The site on this bacterial MoxR family ATPase posed a mixed chemical problem: acidic and basic side chains lay beside aromatic and aliphatic ones, many of them in loops. A binder had to cover the nonpolar surface without stranding the polar groups around it.

Target sequence: MTTFCDIVAFAENVRANVAQVIVGKETAIDLLLVTLLCGGHALLEDVPGVGKTMLARALALSLGLDFRRLQCTPDLLPNDVLGVSIYRQGRDAFVLQPGPIFTHILLADEINRATPRTQSALLEAMGEGQVTIDGETRQLHQPFLVLATQNPVEFEGTFPLPEAQLDRFFMQIVLGYPTPEEEARMLQVLEGAHPIGSVGQVVDGGTLPRLQQAIWKVHVETSVREYLIRLANATRQHPELTLGVSPRATLALFRAAQAYAALADREYVIPDDVKTLASPVWRHRLSVRPESMLRGHTADAILQNVLSETLLDLGD

Starting minibinder, 66 residues: RDGYSRAQRAAMSAQALRNLREALRRGDEELRLEVYKFLVKLAGIATPEEWAELRRDFREIRREFQ

Predicted starting complex, target first:
């Protein structure tokens, strides 16, 4: 189908363009593309100095979309994110001074350093796609992608996101340390003159809403739908979990699998699509019982057990 | 694997490719959906090498009709 060919070409062009400046992050780039195609937002788990800003900027340049970075601090106010109406004598009217949220791609650095009130302002605007200021509603740009990072636990100055807010992020994407070989290649790329300057636009990011709608047309066979439902129920009944996945999380994995299949040039989901995406889509949405945490059990490990123990019934 | 011989998997693959070609030639949506059922099943039982070969053949046929 022509639309699926457009998705494959879109992804191939973005991957190749970003690879000019980003070494060894192919899985993360694919997960970002899935997030974009699903219209979601992502948590980035990074190591300091790994290049999250360069990755986000290279992605924005490839798409021809605006990019803003917001460093979150305890002093950051809701109006610093959303904007404020200011009276302009030349117009004899109040005019919106838009905040940094009026961009296509927003990197919200260390979101857990912002107070709960400022966090809520950002996350509500993300979910509604709009901002209301002084009784006037403004639409955010489309497409819209927030990439958020969290500061590791500090003794003071962090406000952990509650479970309900974490469930609003479509994926958690892990960047990780480069291998020594990857790090050597990164140094070679960065020794060259103006590596980011070679990153131009290669696709029209304005086509994303059309591509996003096309994801819904990827076929999901009944046997795969039933497998997904069994996985979701298994997380809710798992003895080591206080909180399993929500219906929102079930739908998220369903859509992610459709987007992943489309990226692989398939008009249909296979069970491996669901298995591959379960961890990045669900890990941040699970709550492990304290006694299991004390034994060193993680959400990822528990989820892998769920995947290995939940049978796929293909029917005959 | 799990109750399917190599010959049975090969026969399923051959039938899926034949049905794909016919579905694309005729624009037969019902037959195309049957191909997807076979592919989902084969993805779970085929060896990695068998799956890769099937995927390559599938893409080649599909490109002939683009």
């Amino acid at each position: 189908m022509t639309t699926f060919c457009d998705i494959v070409a879109f992804a191939e062009n973005v991957r190749a363009n970003v690879a000019q400046v980003i070494v060894g992050k192919e899985t993360a780039i694919d997960l970002l593309l899935v997030t974009l195609l699903c219209g979601g937002h992502a948590l980035l788990e990074d190591v300091p100095g790994v290049g999250k800003t360069m990755l986000a900027r290279a992605l924005a340049l490839s798409l021809g979309l605006d990019f803003r970075r917001l460093q979150c601090t305890p002093d950051l106010l809701p109006n610093d994110v959303l904007g404020v109406s200011i009276y302009r004598q030349g117009r004899d009217a109040f005019v919106l001074q838009p905040g940094p949220i009026f961009t296509h791609i927003l990197l919200a650095d260390e979101i857990n350093r912002a107070t709960p009130r400022t966090q809520s302002a950002l996350l509500e605007a993300m979910g509604e796609g709009q901002v209301t200021i002084d009784g006037e509603t403004r639409q955010l740009h489309q497409p819209f992608l927030v990439l958020a990072t969290q500061n590791p636990v500090e003794f003071e100055g962090t406000f952990p996101l509650p479970e309900a807010q974490l469930d609003r992020f479509f994926m958690q994407i892990v960047l990780g340390y480069p291998t020594p070989e990857e790090e050597a290649r990164m140094l070679q790329v960065l020794e060259g003159a103006h590596p980011i300057g070679s990153v131009g636009q290669v696709v029209d990011g304005g086509t994303l809403p059309r591509l996003q709608q096309a994801i819904w047309k990827v076929h999901v066979e009944t046997s795969v739908r039933e497998y997904l439902i069994r996985l979701a129920n298994a997380t809710r009944q798992h003895p080591e979990l206080t909180l399993g996945v929500s219906p929102r999380a079930t739908l998220a994995l369903f859509r992610a699998a459709q987007a992943y299949a489309a990226l692989a040039d398939r008009e249909y989901v296979i069970p491996d699509d669901v298995k591959t995406l379960a961890s990045p889509v669900w890990r941040h949405r699970l709550s492990v019982r304290p006694e299991s945490m004390l034994r060193g059990h993680t959400a990822d490990a528990i989820l892998q057990n769920v995947l290995s123990e939940t049978l796929l019934d293909l029917g005959d | 694997r799990d109750g399917y011989s190599r010959a049975q998997r090969a026969a399923m693959s051959a039938q899926a490719l034949r049905n794909l070609r016919e579905a694309l030639r005729r624009g037969d949506e019902e037959l195309r959906l049957e191909v997807y059922k076979f592919l989902v099943k084969l993805a779970g039982i085929a060896t990695p090498e068998e799956w890769a070969e099937l995927r390559r053949d599938f893409r080649e046929i599909r490109r002939e009709f683009q």

All structures and changes in binding described here came from computation, not from experiment.

## Trial 1: L39M

The first substitution replaced Leu39 in the binder's second helix, which rested against target Tyr268. The predicted consequence of L39M was a large improvement over the start, and the variant became the current lead. Met39 touched the same tyrosine, while binder Arg55 gained a hydrogen bond to the backbone of target Asp265. The flexible, unbranched methionine may have fitted the ring better.

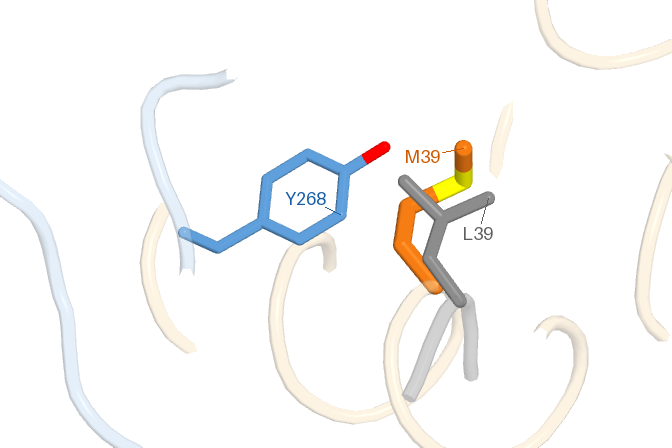
L39M beside target Tyr268, with the old side chain gray, the new one orange and target residues blue. Each close-up shows one of several predicted models, with close polar atoms joined by dashes; only those that persist from model to model count as bonds in the text.

## Trial 2: W51I

In the current lead, Trp51 of the third helix also lay against target Tyr268. What W51I did to predicted binding was reduce it sharply. The variant could not be placed reliably on the target, perhaps because isoleucine could not replace the broad packing surface of an indole.

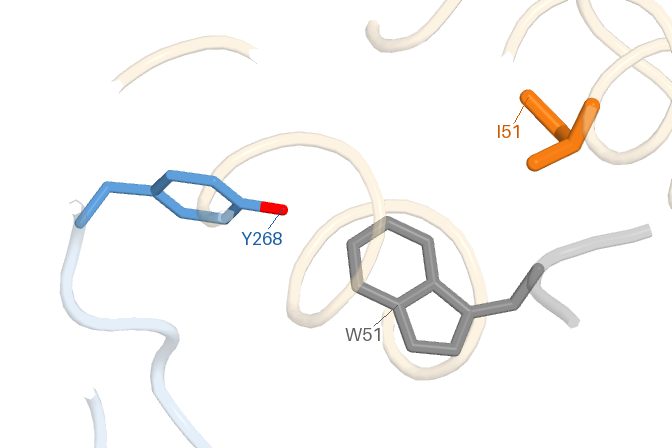
W51I near target Tyr268, overlaid on the earlier design's pose.

## Trial 3: R62N

Binder Arg62, in the third helix, formed salt bridges with target Asp265 and Glu267, hydrogen-bonded to the Asp265 backbone and touched target Met1. The computed verdict on R62N was a severely impaired binder. No dependable binding geometry emerged. Asparagine, though polar, presumably lacked the charge and reach to engage the acidic pair.

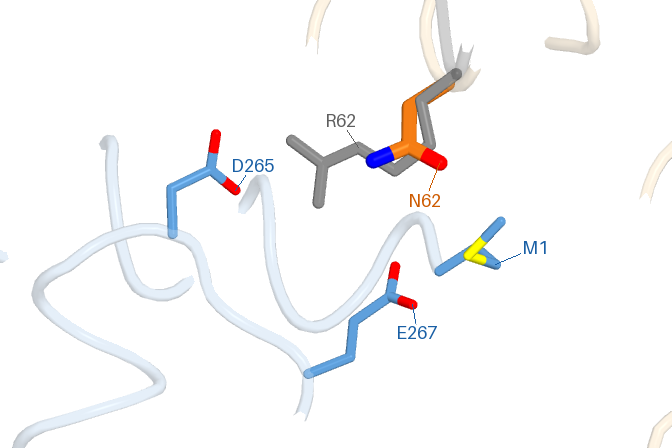
R62N near target Met1, Asp265 and Glu267, overlaid on the earlier design's pose.

## Trial 4: K41Y

Lys41, in the binder's second helix, donated a hydrogen bond to the backbone of target Gly315. The K41Y variant was expected to bind far more weakly than the current lead. Its placement was uncertain, so no contacts explained the loss, although a rigid aromatic ring may have been hard to accommodate here.

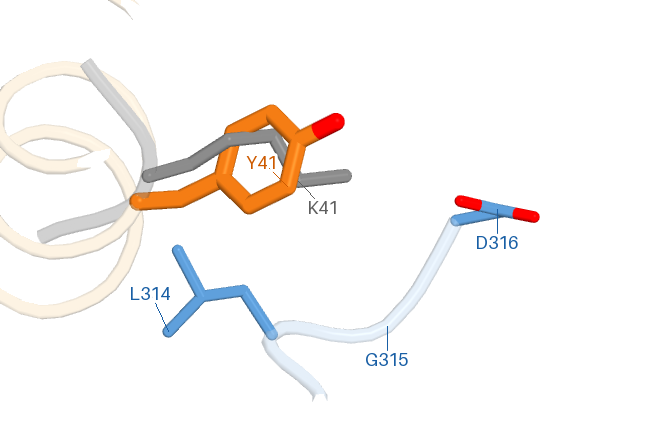
K41Y near target Leu314, Gly315 and Asp316, overlaid on the earlier design's pose.

## Trial 5: R62M

This trial returned to binder Arg62, the partner of target Asp265 and Glu267. With R62M, modelled engagement was greatly impaired, and the binder had no well-defined position. Methionine offered much of arginine's length without its charge or hydrogen-bond donors, suggesting that length alone was insufficient.

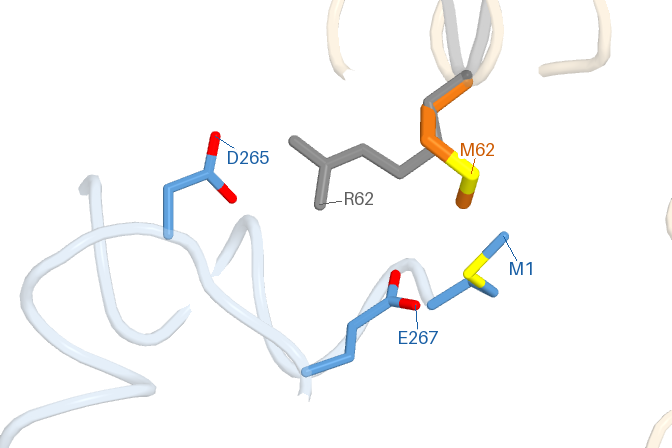
R62M near target Met1, Asp265 and Glu267, overlaid on the earlier design's pose.

## Trial 6: Y36H

Tyr36, in the binder's second helix, nestled against target His219, Glu267 and Tyr268 and hydrogen-bonded to Glu267. For Y36H, the predicted consequence was much worse binding. No trustworthy model of the complex resulted. The smaller imidazole probably could not reproduce tyrosine's combination of packing and polar reach.

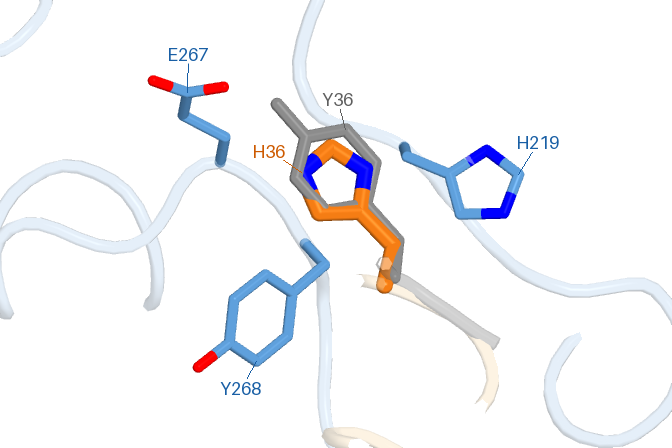
Y36H with target His219, Glu267 and Tyr268.

## Trial 7: D2R/K41I/A43S

Three binder residues changed together. Asp2, in a loop, had no lasting target contact, Lys41 bonded to the backbone of target Gly315, and Ala43, in the second helix, touched target Ile270. D2R/K41I/A43S improved predicted binding and joined L39M in the current lead.

Arg2 still had no steady partner, Ile41 grazed target Leu314, and Ser43 stayed against target Ile270. These contacts did not explain the gain, and no single substitution could be credited. The lysine's hydrogen bond did appear dispensable in this combination.

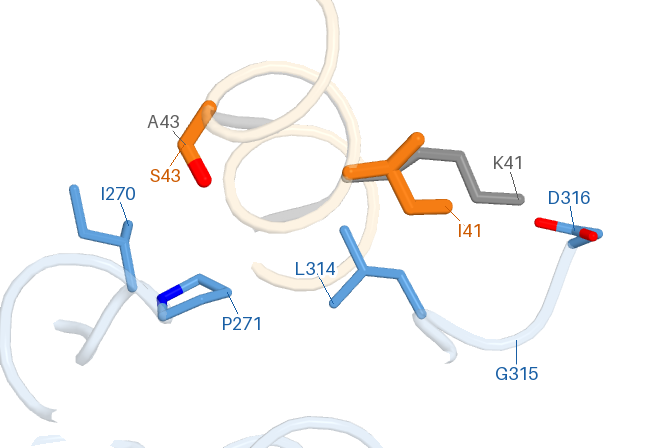
K41I/A43S with target Ile270, Pro271, Leu314, Gly315 and Asp316.

## Trial 8: G44E

Gly44, in the binder's second helix, made only glancing contact with target Leu314. The G44E variant was expected to bind more tightly, and it became the current lead.

Glu44 lay against target Pro271 and Leu312 and formed a salt bridge with target Lys275. Elsewhere, binder Arg2 reached target Leu314 and hydrogen-bonded to the Leu312 backbone, while binder Val40 met target Pro271. The added packing and charge pairing apparently outweighed any repulsion between Glu44 and nearby target Asp272.

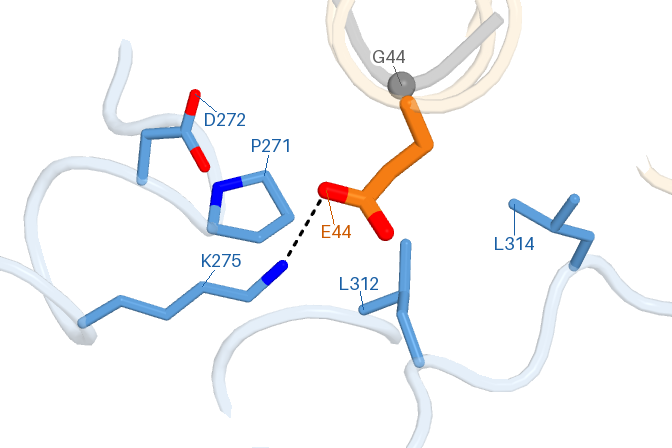
G44E with target Pro271, Asp272, Lys275, Leu312 and Leu314.

## Trial 9: R62E

Binder Arg62 still paired with target Asp265 and Glu267 and bonded to the Asp265 backbone. When the binder took on R62E, its predicted engagement fell steeply. Those interactions vanished, leaving Glu62 close to the similarly charged target Glu267. Attraction had probably become repulsion, which a new salt bridge from binder Arg32 to Glu267 did not offset.

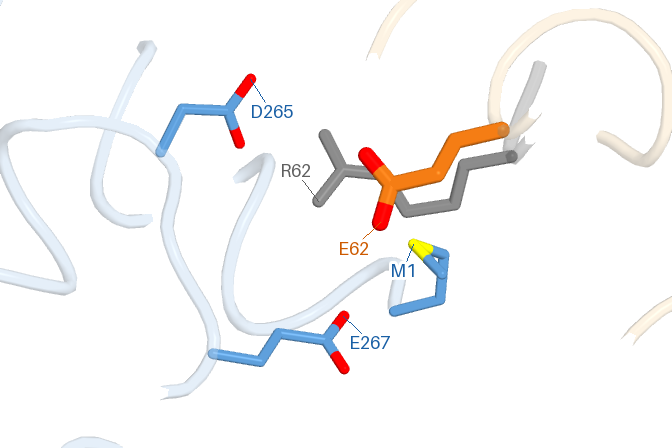
R62E with target Met1, Asp265 and Glu267.

## Trial 10: E44K

Binder Glu44 touched target Pro271 and Leu312 and paired with Lys275, close to Asp272. The computed consequence of E44K was a large loss of binding, with no reliable arrangement of the complex. Lysine might in principle have paired with target Asp272, so the result suggested that target Lys275 was the more influential neighbor.

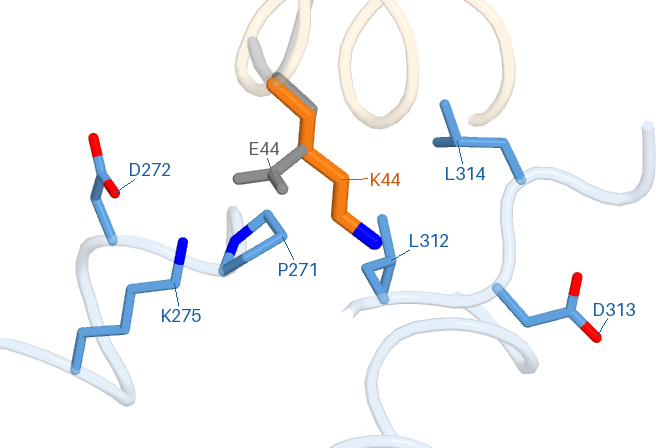
E44K near target Pro271, Asp272, Lys275 and Leu312 through Leu314, overlaid on the earlier design's pose.

## Trial 11: Y36H

Y36H was tried again on the updated binder, whose Tyr36 still contacted target His219, Glu267 and Tyr268. Relative to the current lead, it greatly reduced predicted binding. His36 kept the contacts with His219 and Tyr268 but lost both packing and hydrogen bonding to Glu267, probably because it was too short. Binder Arg32 gained a salt bridge to that glutamate without rescuing the variant.

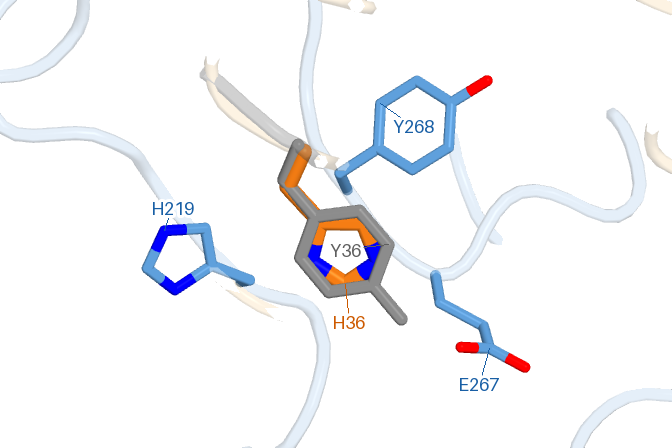
Y36H with target His219, Glu267 and Tyr268.

## Trial 12: R55Q

Arg55, in the binder's third helix, bonded to the backbone of target Ala264 and leaned on target Arg266 despite their like charges. The computed verdict on R55Q was a roughly equivalent binder, and the current lead was kept.

Gln55 hydrogen-bonded to target Tyr268, while binder Arg59 took over the Ala264 backbone bond and paired with target Asp265. These replacements, along with relief of the repulsion, plausibly balanced what was lost.

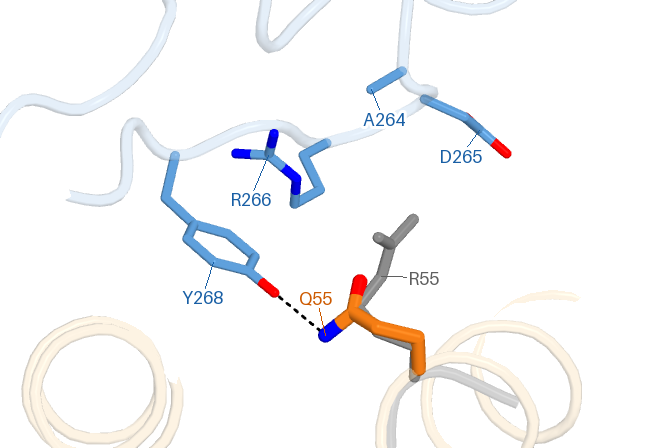
R55Q with target Ala264, Asp265, Arg266 and Tyr268.

## Trial 13: E44I

Binder Glu44 combined contact with target Pro271 and Leu312 with a salt bridge to target Lys275. The E44I variant was expected to bind more weakly than the current lead. Ile44 preserved the packing and added target Leu314, but the salt bridge disappeared, as did binder Arg2's contacts with target Leu312 and Leu314. Nonpolar contact thus seemed to supply only part of glutamate's benefit.

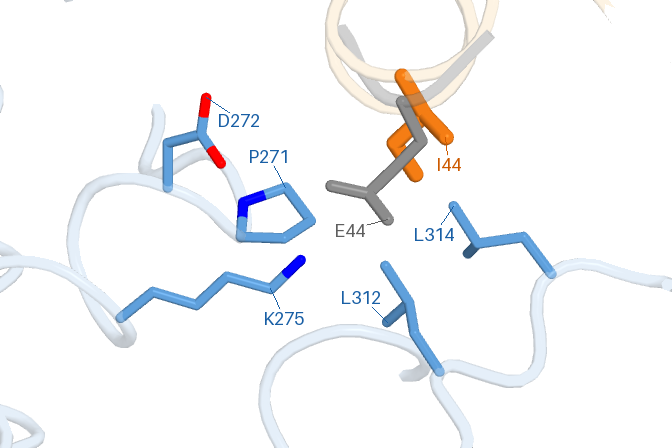
E44I with target Pro271, Asp272, Lys275, Leu312 and Leu314.

## Trial 14: Y36N/K37R/R55Q

Binder Tyr36 sat against target His219, Glu267 and Tyr268, its helical neighbor Lys37 touched target Glu221, and binder Arg55 contacted target Ala264 and Arg266. With Y36N/K37R/R55Q, modelled engagement was severely impaired, and the binder's position remained unresolved. Earlier trials made loss of the tyrosine the likeliest cause, but neither Y36N nor K37R was tested alone.

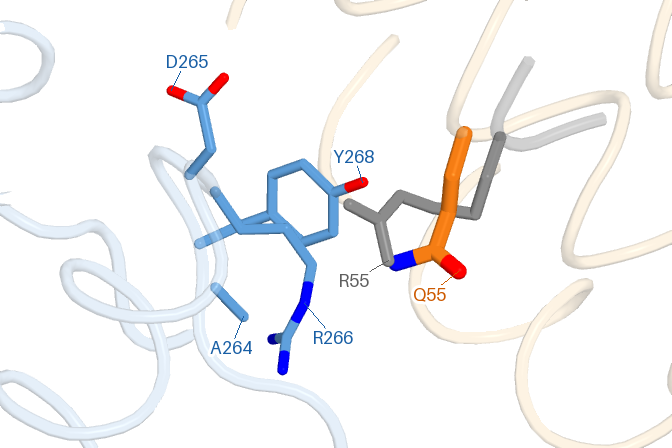
R55Q with target Ala264, Asp265, Arg266 and Tyr268.

## Trial 15: V40N

Val40, in the binder's second helix, made nonpolar contact with target Val224 and Pro271. The predicted consequence of V40N was far weaker binding. Asn40 traded that packing for a hydrogen bond to the backbone of target Val269. Among other shifts, binder Arg2 left target Leu312 and Leu314 for a salt bridge with target Asp316. The new bonds probably could not repay the cost of placing an amide against a hydrophobic patch.

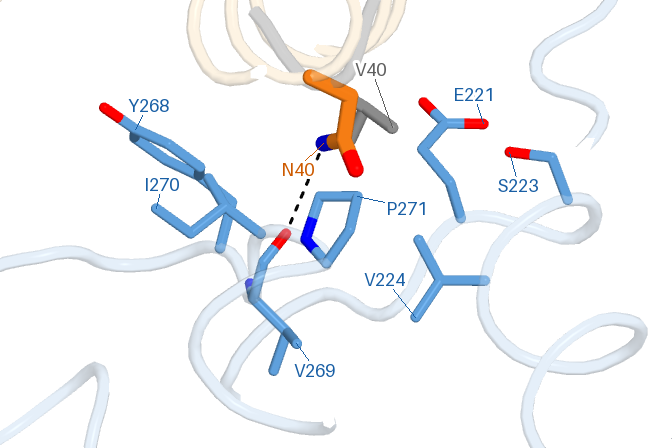
V40N with target Glu221, Ser223, Val224 and Tyr268 through Pro271.

## Trial 16: Y36F

Y36F removed only the hydroxyl from binder Tyr36, which hydrogen-bonded to target Glu267 and lay against it, His219 and Tyr268. Its effect on predicted binding was to reduce it. Phe36 retained the packing but not the hydrogen bond, suggesting that the hydroxyl mattered. Other changes may have contributed, since binder Phe58 lost contact with target Tyr268 even as binder Arg32 paired with target Glu267.

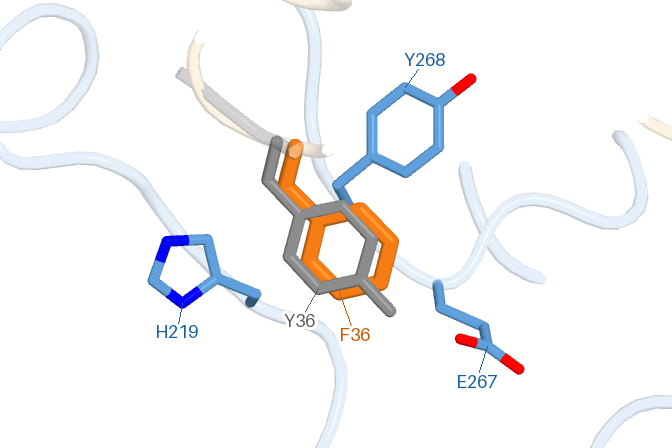
Y36F with target His219, Glu267 and Tyr268.

## What the target wanted

The best design overall came from trial 8 and carried D2R/L39M/K41I/A43S/G44E. It was predicted to bind far better than the start, with a confidently modelled interface.

Final sequence: RRGYSRAQRAAMSAQALRNLREALRRGDEELRLEVYKFMVILSEIATPEEWAELRRDFREIRREFQ

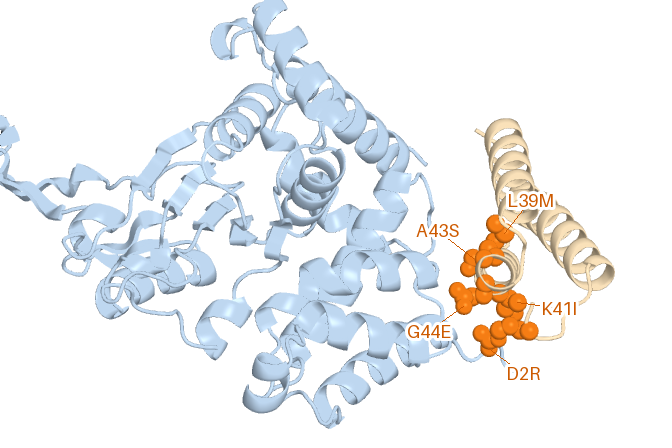
The whole final complex, with the target pale blue, the binder pale orange and side chains that differ from the start as orange spheres.

The predictions favored nonpolar packing supported by matched charges. On the binder's second helix, that meant Tyr36 with both its ring and its hydroxyl at target Glu267, Met39 rather than leucine against target Tyr268, and hydrophobic Val40 against target Val224 and Pro271. Binder position 44 did best with glutamate, which could both pack and pair with target Lys275. On the third helix, the predictions favored bulky Trp51 near target Tyr268 and Ile270, and positively charged Arg62 facing target Asp265 and Glu267.

Binder position 55 tolerated glutamine, whereas Arg2, Ile41 and Ser43 were supported only as a group. The binder changes that the models disfavored were a shorter side chain at 36, isoleucine at 51, a polar amide at 40, tyrosine at 41, and removal or reversal of the charge at 44 or 62.